# A nanobody against a Halostagnicola dehydrogenase helix

A protein surface that mixes exposed aliphatic side chains with acidic and basic ones poses a double problem: a binder must cover the nonpolar patches without leaving nearby charges buried and unpaired. Here that surface was a mostly helical site on a 3-hydroxyacyl-CoA dehydrogenase family protein from Halostagnicola sp. A-GB9-2.

Target sequence: MQITVLGAGSMGHGIAQVSAMAGHDVVLRDINSEFVEDGLEGIRDNLQGGVDRDKVTETEMADTLARIEGTTDLEAAVEDADLVVEAVPEDMDLKQEVFADVEAAAGEETVIASNTSSL

Starting nanobody (VHH): QVQLQESGGGLVQAGGSLRLSCAGSGRSLSKMIVAWFRQAPGKEREFVSSIAGKRWSIVYRDSVKGRFTIARDNAANAVYLQMNSLKPEDTAVYYCAAKETTDPDYYWGQGTQVTVSS

The two are predicted to dock like this:
């Protein structure tokens, strides 16, 4: 399954990490390449911590990282996605714009979810 | 199916350097996880380093960090392991292995011997 996570902040990169650890291919997208890089580094740091504590093997870390791809290109990120998870800041205008862009670019069978109830 | 051929092993004095090569054929390595493992006599095979399609995906065994560098050359369909500051405990047969990100099993090369003398 290919899962696209929109938003590379702490929530977004956390979702990406868990999804990749579960064996899914993941695309982590944000509008700024620096935000994407920070998100990917956050995932890497979390996995390294797991390796250091013997909760994750080096091979499991390698497999997980290999399943995650970062990009700033929204259309490329969503066009082949099975699931798109929206994890952008809580701003209704921003969320509405993101959903419109995703709907225009995603396939008909793509499931689109919002992480707006981040209790 | 991918075939893997290691080269670059040999005898080197402690503190020296070697560069191992893993050439792929039959399939492109560019979208695969490619890893180096090593096995010393009487020991279990152990992970050394891996690389996937992105630099941020590089993983090193803790004991080789800062001394070993893994790199990919897609034009040559090859992966390299640059080994610097070699120690006698690095002596082992080094195996190249590759797999798809979703495949549970690696395809293995034949191995190349690295011997580090004091």
């Amino acid at each position: 399954m290919q899962i696209t996570v929109l938003g590379a902040g702490s929530m977004g990169h956390g979702i990406a990490q868990v999804s990749a650890m579960a064996g899914h291919d993941v695309v982590l997208r944000d509008i700024n390449s620096e935000f994407v890089e920070d998100g990917l580094e956050g995932i890497r740091d979390n996995l390294q911590g797991g390796v250091d504590r013997d909760k994750v093997t080096e091979t499991e870390m390698a497999d997980t990282l290999a399943r995650i791809e970062g990009t700033t290109d929204l259309e490329a990120a969503v066009e082949d996605a099975d699931l798109v998870v929206e994890a952008v800041p809580e701003d209704m205008d921003l969320k509405q714009e993101v959903f419109a862009d995703v709907e225009a670019a995603a396939g008909e069978e793509t499931v689109i979810a919002s992480n707006t109830s981040s209790l | 199916q991918v075939q893997l051929q290691e080269s670059g092993g040999g005898l080197v004095q402690a503190g020296g350097s070697l560069r191992l090569s893993c050439a792929g054929s039959g399939r492109s390595l560019s979208k695969m996880i490619v890893a180096w493992f090593r096995q010393a006599p009487g020991k279990e095979r152990e992970f050394v380093s891996s690389i996937a399609g992105k630099r941020w995906s590089i993983v090193y065994r803790d004991s080789v960090k800062g001394r070993f560098t893994i790199a990919r050359d897609n034009a040559a369909n090859a992966v390299y392991l640059q080994m610097n500051s070699l120690k006698p405990e690095d002596t082992a047969v080094y195996y190249c292995a590759a797999k798809e990100t979703t495949d549970p099993d690696y395809y293995w090369g034949q191995g190349t011997q690295v011997t580090v003398s004091s």

All structures and outcomes were computed, and none was measured. Numbering is sequential along each chain, with no antibody scheme applied. Each variant was compared with its parent, the best design up to that point.

## The helix spanning target E58 to R67

The substitution V59G removed a binder CDR2 side chain that rested against target M61 and A62. Predicted binding was far weaker than the parent's, and the variant could not be placed reliably. Glycine probably left this nonpolar patch uncovered and may also have loosened the binder's strand.

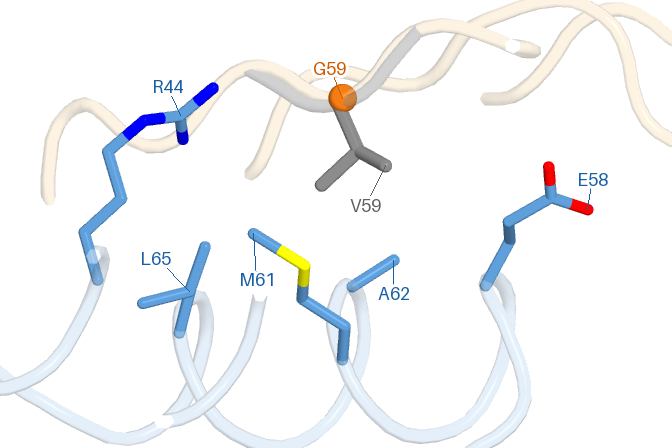
V59G overlaid on the parent's pose near target M61 and A62, with the old side chain gray, the new one orange and target residues blue. Dashes in these pictures mark polar contacts in a single prediction; the description keeps to bonds found in a majority of the models.

I33L and S57A were made together. Binder I33, in CDR1, lay against target D63 and A66, while binder S57, in CDR2, touched target L65. Following these substitutions, the target was predicted to be bound better, and the variant became the parent. L33 additionally reached target A62, and A57 stayed against L65. Leucine's shape may fit the helix better, and alanine may suit a hydrophobic neighbor better than serine does, but neither was tested alone.

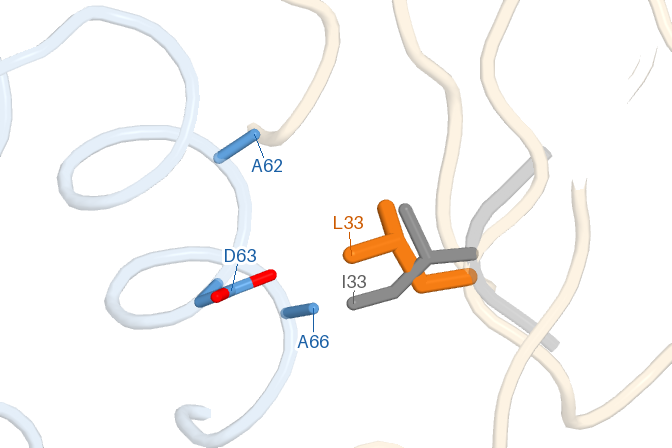
I33L beside target A62, D63 and A66.

K99R changed a binder CDR3 lysine that formed a salt bridge with target D63, close to the like charge of target R67. The binder was now expected to bind less readily. Arginine kept both relationships, so the contacts did not explain the loss, though its broader guanidinium group may sit less comfortably near R67.

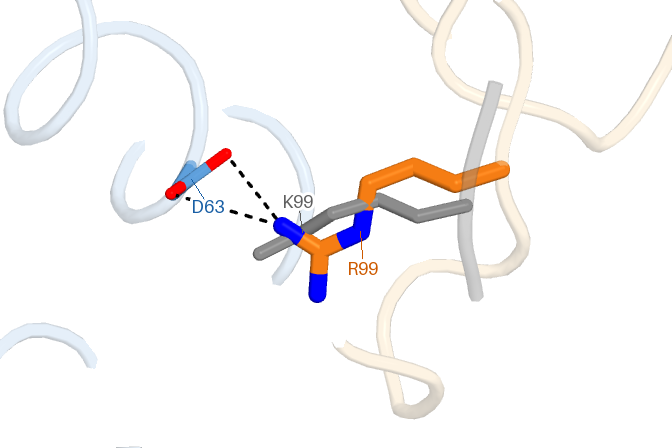
K99R beside target D63.

A57M and I58V altered binder A57, which touched target L65, and binder I58, whose backbone hydrogen-bonded to target R44. Modelled affinity was lower than the parent's. Both contacts survived, but binder K54 lost its packing against target E69, and binder W56 its packing against target I68. Methionine's bulk may have displaced the loop, although valine could also have contributed.

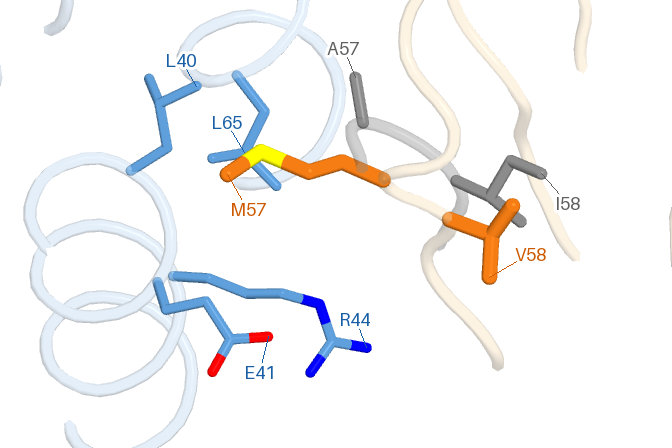
A57M and I58V with target L40, E41, R44 and L65.

L33T replaced the binder leucine spanning target A62, D63 and A66. This variant's computed binding was far weaker. Threonine only grazed A66, and binder K54 again lost its packing against target E69. A short, partly polar side chain apparently could not cover the helix face.

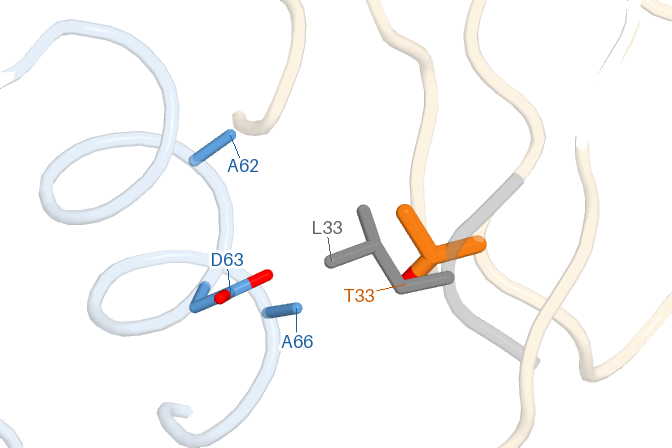
L33T beside target A62, D63 and A66.

I58L and V59R changed binder I58, the backbone partner of target R44, and binder V59, the cover for target M61 and A62. The target was predicted to be bound far worse, with no dependable arrangement of the complex. A long, charged arginine on that nonpolar patch was the likelier cause, but leucine's share was not separated.

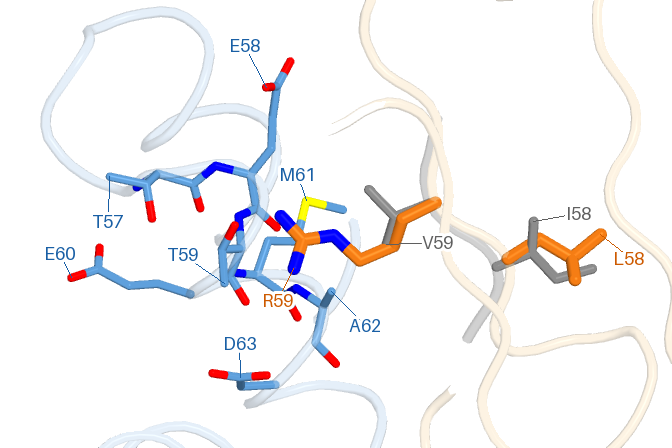
I58L and V59R overlaid on the parent's pose, with target residues T57 through D63.

## The helix end and its neighboring strands

L33V and T101G shortened two binder residues. L33 covered target A62, D63 and A66. T101, in CDR3, hydrogen-bonded to target D25, lay against A66 and R67, and made a backbone hydrogen bond with R67. The binder was now expected to bind far less readily, and its placement was uncertain. Reduced coverage of A66, the missing threonine hydroxyl, or both could have been responsible.

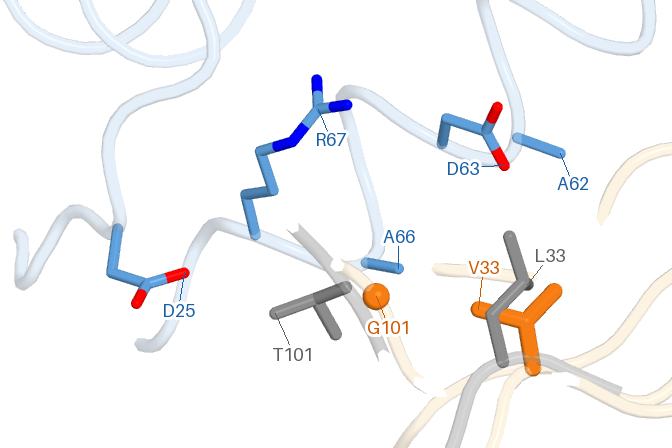
L33V and T101G with target D25, A62, D63, A66 and R67.

T102H and Y106H lay at the edge of the interface, where binder T102 brushed target G23, D25 and R67, and binder Y106 brushed target T59 and D63. Predicted affinity was lower. H102 gained a hydrogen bond to D25, while H106 made no consistent contact. The new bond may not have repaid the cost of desolvation or of losing the tyrosine.

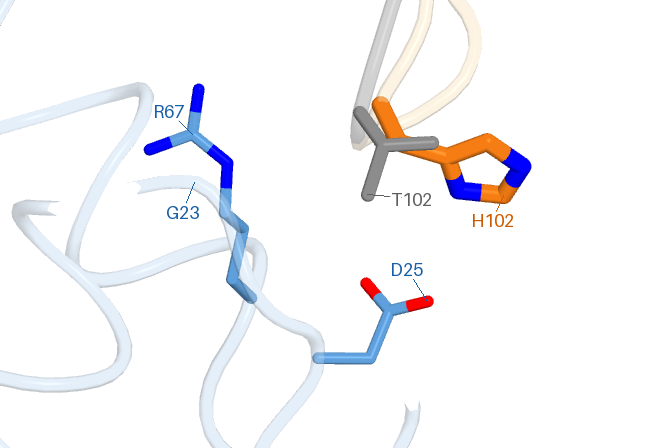
T102H beside target G23, D25 and R67.

K54H was paired with K99R. Binder K54 hydrogen-bonded to the backbone of target I68 and lay along target E69, while binder K99 bridged to target D63. Binding was computed to be weaker than the parent's. H54 made no lasting contact, and R99 kept the salt bridge, still near target R67. Since K99R alone had been unfavorable, the histidine's effect remained unclear.

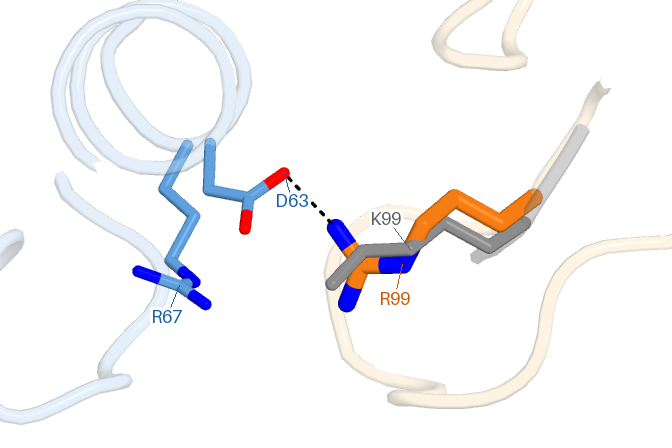
K99R beside target D63 and R67.

L33A trimmed the binder's cover over target A62, D63 and A66 to a methyl group. The target was predicted to be bound worse, though the loss was smaller than with threonine. Alanine scarcely reached A66, binder K54 lost its packing against target E69, and binder D62 gained a backbone hydrogen bond to target E58. Lost coverage probably hurt both variants. Alanine may have cost less because of that new bond, or because it brought no hydroxyl to bury.

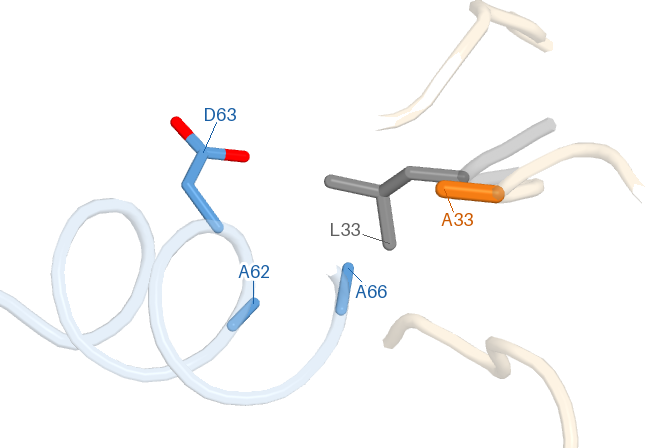
L33A beside target A62, D63 and A66.

A57L and T101L placed leucines at binder A57, next to target L65, and binder T101, which engaged target D25, A66 and R67. The binder was now expected to bind far less readily, and no credible complex emerged. Leucine cannot replace threonine's hydrogen bond to D25, and either larger side chain could have crowded the interface.

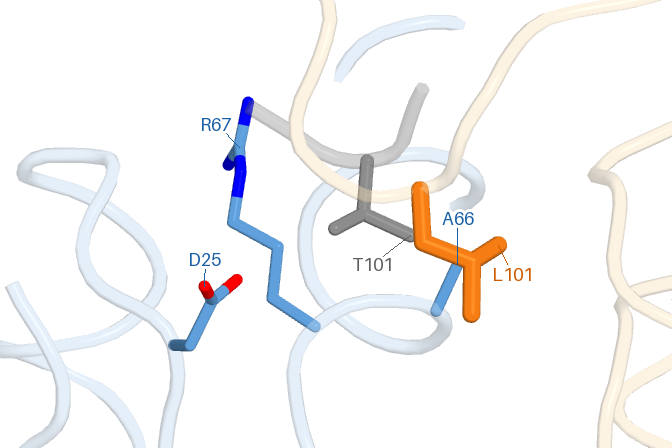
T101L beside target D25, A66 and R67.

## The acidic side chains of target D63 and E69

K99T replaced the binder lysine paired with target D63 by a short, neutral residue. Modelled affinity was far lower, and the binder's position was unresolved. Loss of the salt bridge was the probable reason.

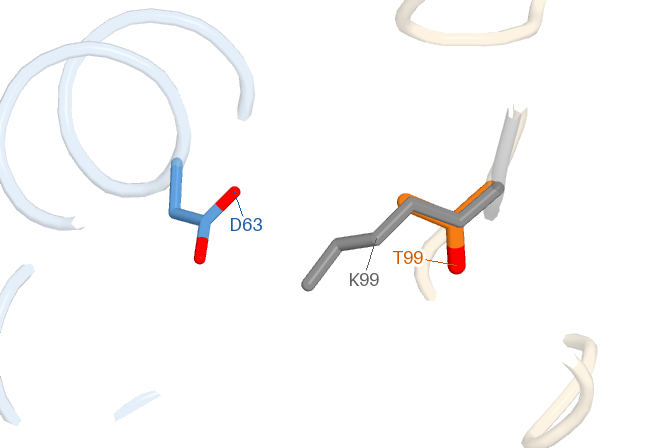
K99T overlaid on the parent's pose beside target D63.

K99N put an amide in place of the same partner of target D63. Its predicted binding was also far weaker, again without a trustworthy pose. Together, the substitutions at binder position 99 suggested that a long, positive side chain was needed, with lysine fitting better than arginine.

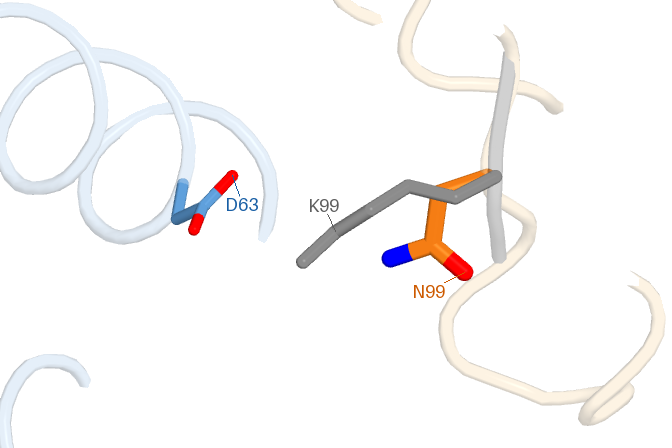
K99N overlaid on the parent's pose beside target D63.

G53K added a side chain at a binder CDR2 glycine that had no consistent target contact. The target was predicted to be bound better, and this variant became the parent, retaining L33 and A57. K53 formed a salt bridge with target E69, while binder K54 stopped packing against that residue. A direct charge pair was apparently worth more than the contact it replaced.

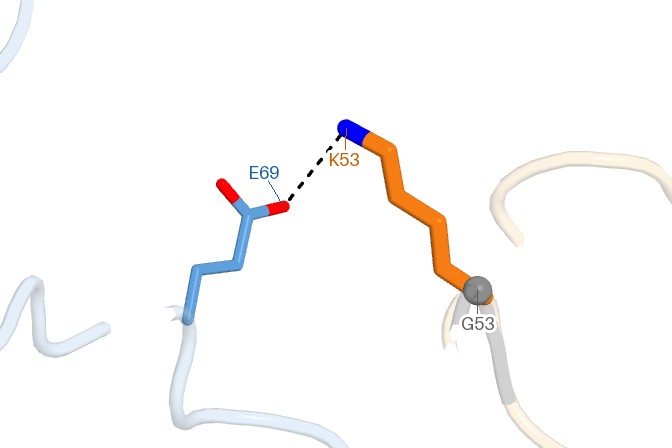
G53K beside target E69.

K54L and P104E changed two binder residues that had no persistent target contact in this parent. The binder was expected to bind about as before, so neither was kept. L54 lay against target E69, and E104 remained unengaged. These positions seemed tolerant, although opposing effects could have cancelled.

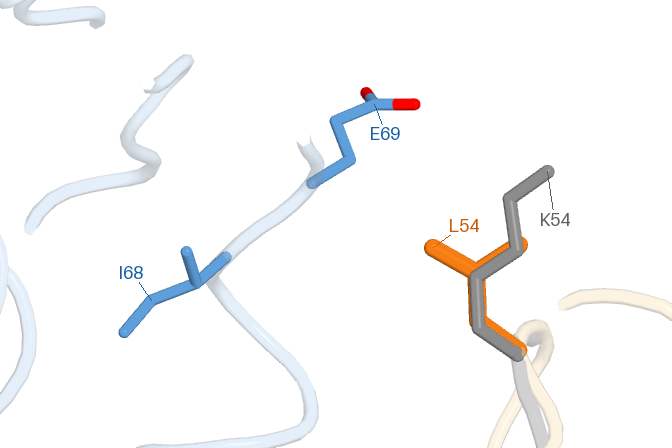
K54L beside target I68 and E69.

V59A and Y106G shortened binder V59, which covered target M61 and A62, and binder Y106, which in this parent hydrogen-bonded to target D63. Computed affinity was far lower, and the complex could not be modelled with confidence. Reduced nonpolar coverage would echo V59G, but removing the tyrosine may also have mattered.

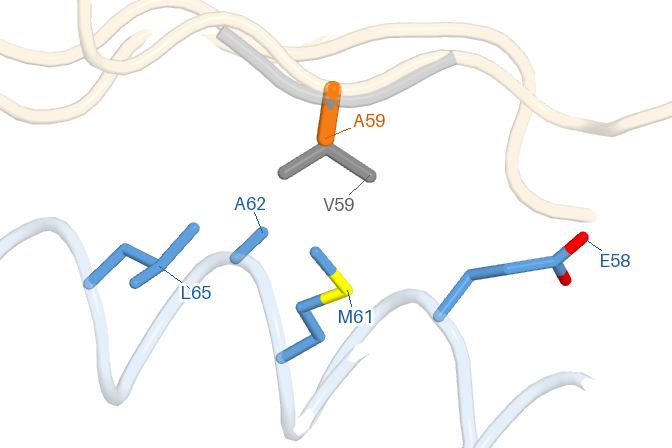
V59A overlaid on the parent's pose near target E58, M61, A62 and L65.

## The resulting interface

The best design carried I33L, G53K and S57A. It was predicted to bind far better than the starting nanobody, with moderate confidence in the modelled interface.

Final sequence: QVQLQESGGGLVQAGGSLRLSCAGSGRSLSKMLVAWFRQAPGKEREFVSSIAKKRWAIVYRDSVKGRFTIARDNAANAVYLQMNSLKPEDTAVYYCAAKETTDPDYYWGQGTQVTVSS

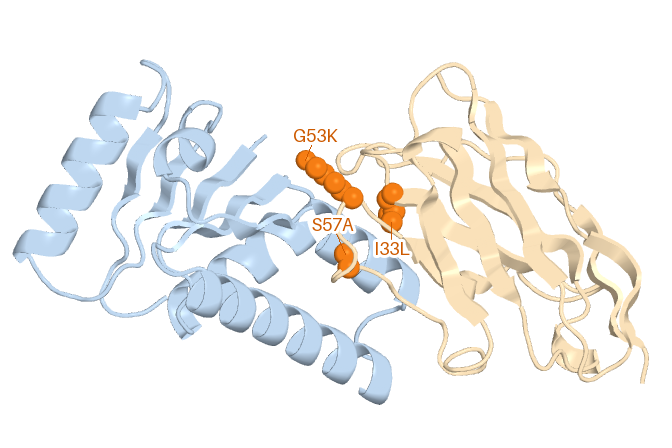
The final complex, with the target pale blue, the binder pale orange and the side chains changed from the start shown as orange spheres.

The predictions favored nonpolar cover along the target helix: leucine at binder position 33 over A62, D63 and A66, and valine at 59 over M61 and A62. They also favored lysines at binder positions 99 and 53, paired with target D63 and E69.

A small residue at binder position 57 and threonine at 101, hydrogen-bonded to target D25, looked preferable, though both were only varied alongside other substitutions. Binder W56 lay against target L40, R44, L65 and I68, and binder F47 against target E58 and A62, but neither was varied. The backbones of binder W56 and I58 held target R44.

The predictions argued against shrinking binder residues 33 or 59 and against neutral residues or arginine at 99. More tentatively, they disfavored a charge at 59 and added bulk at 57 or 101.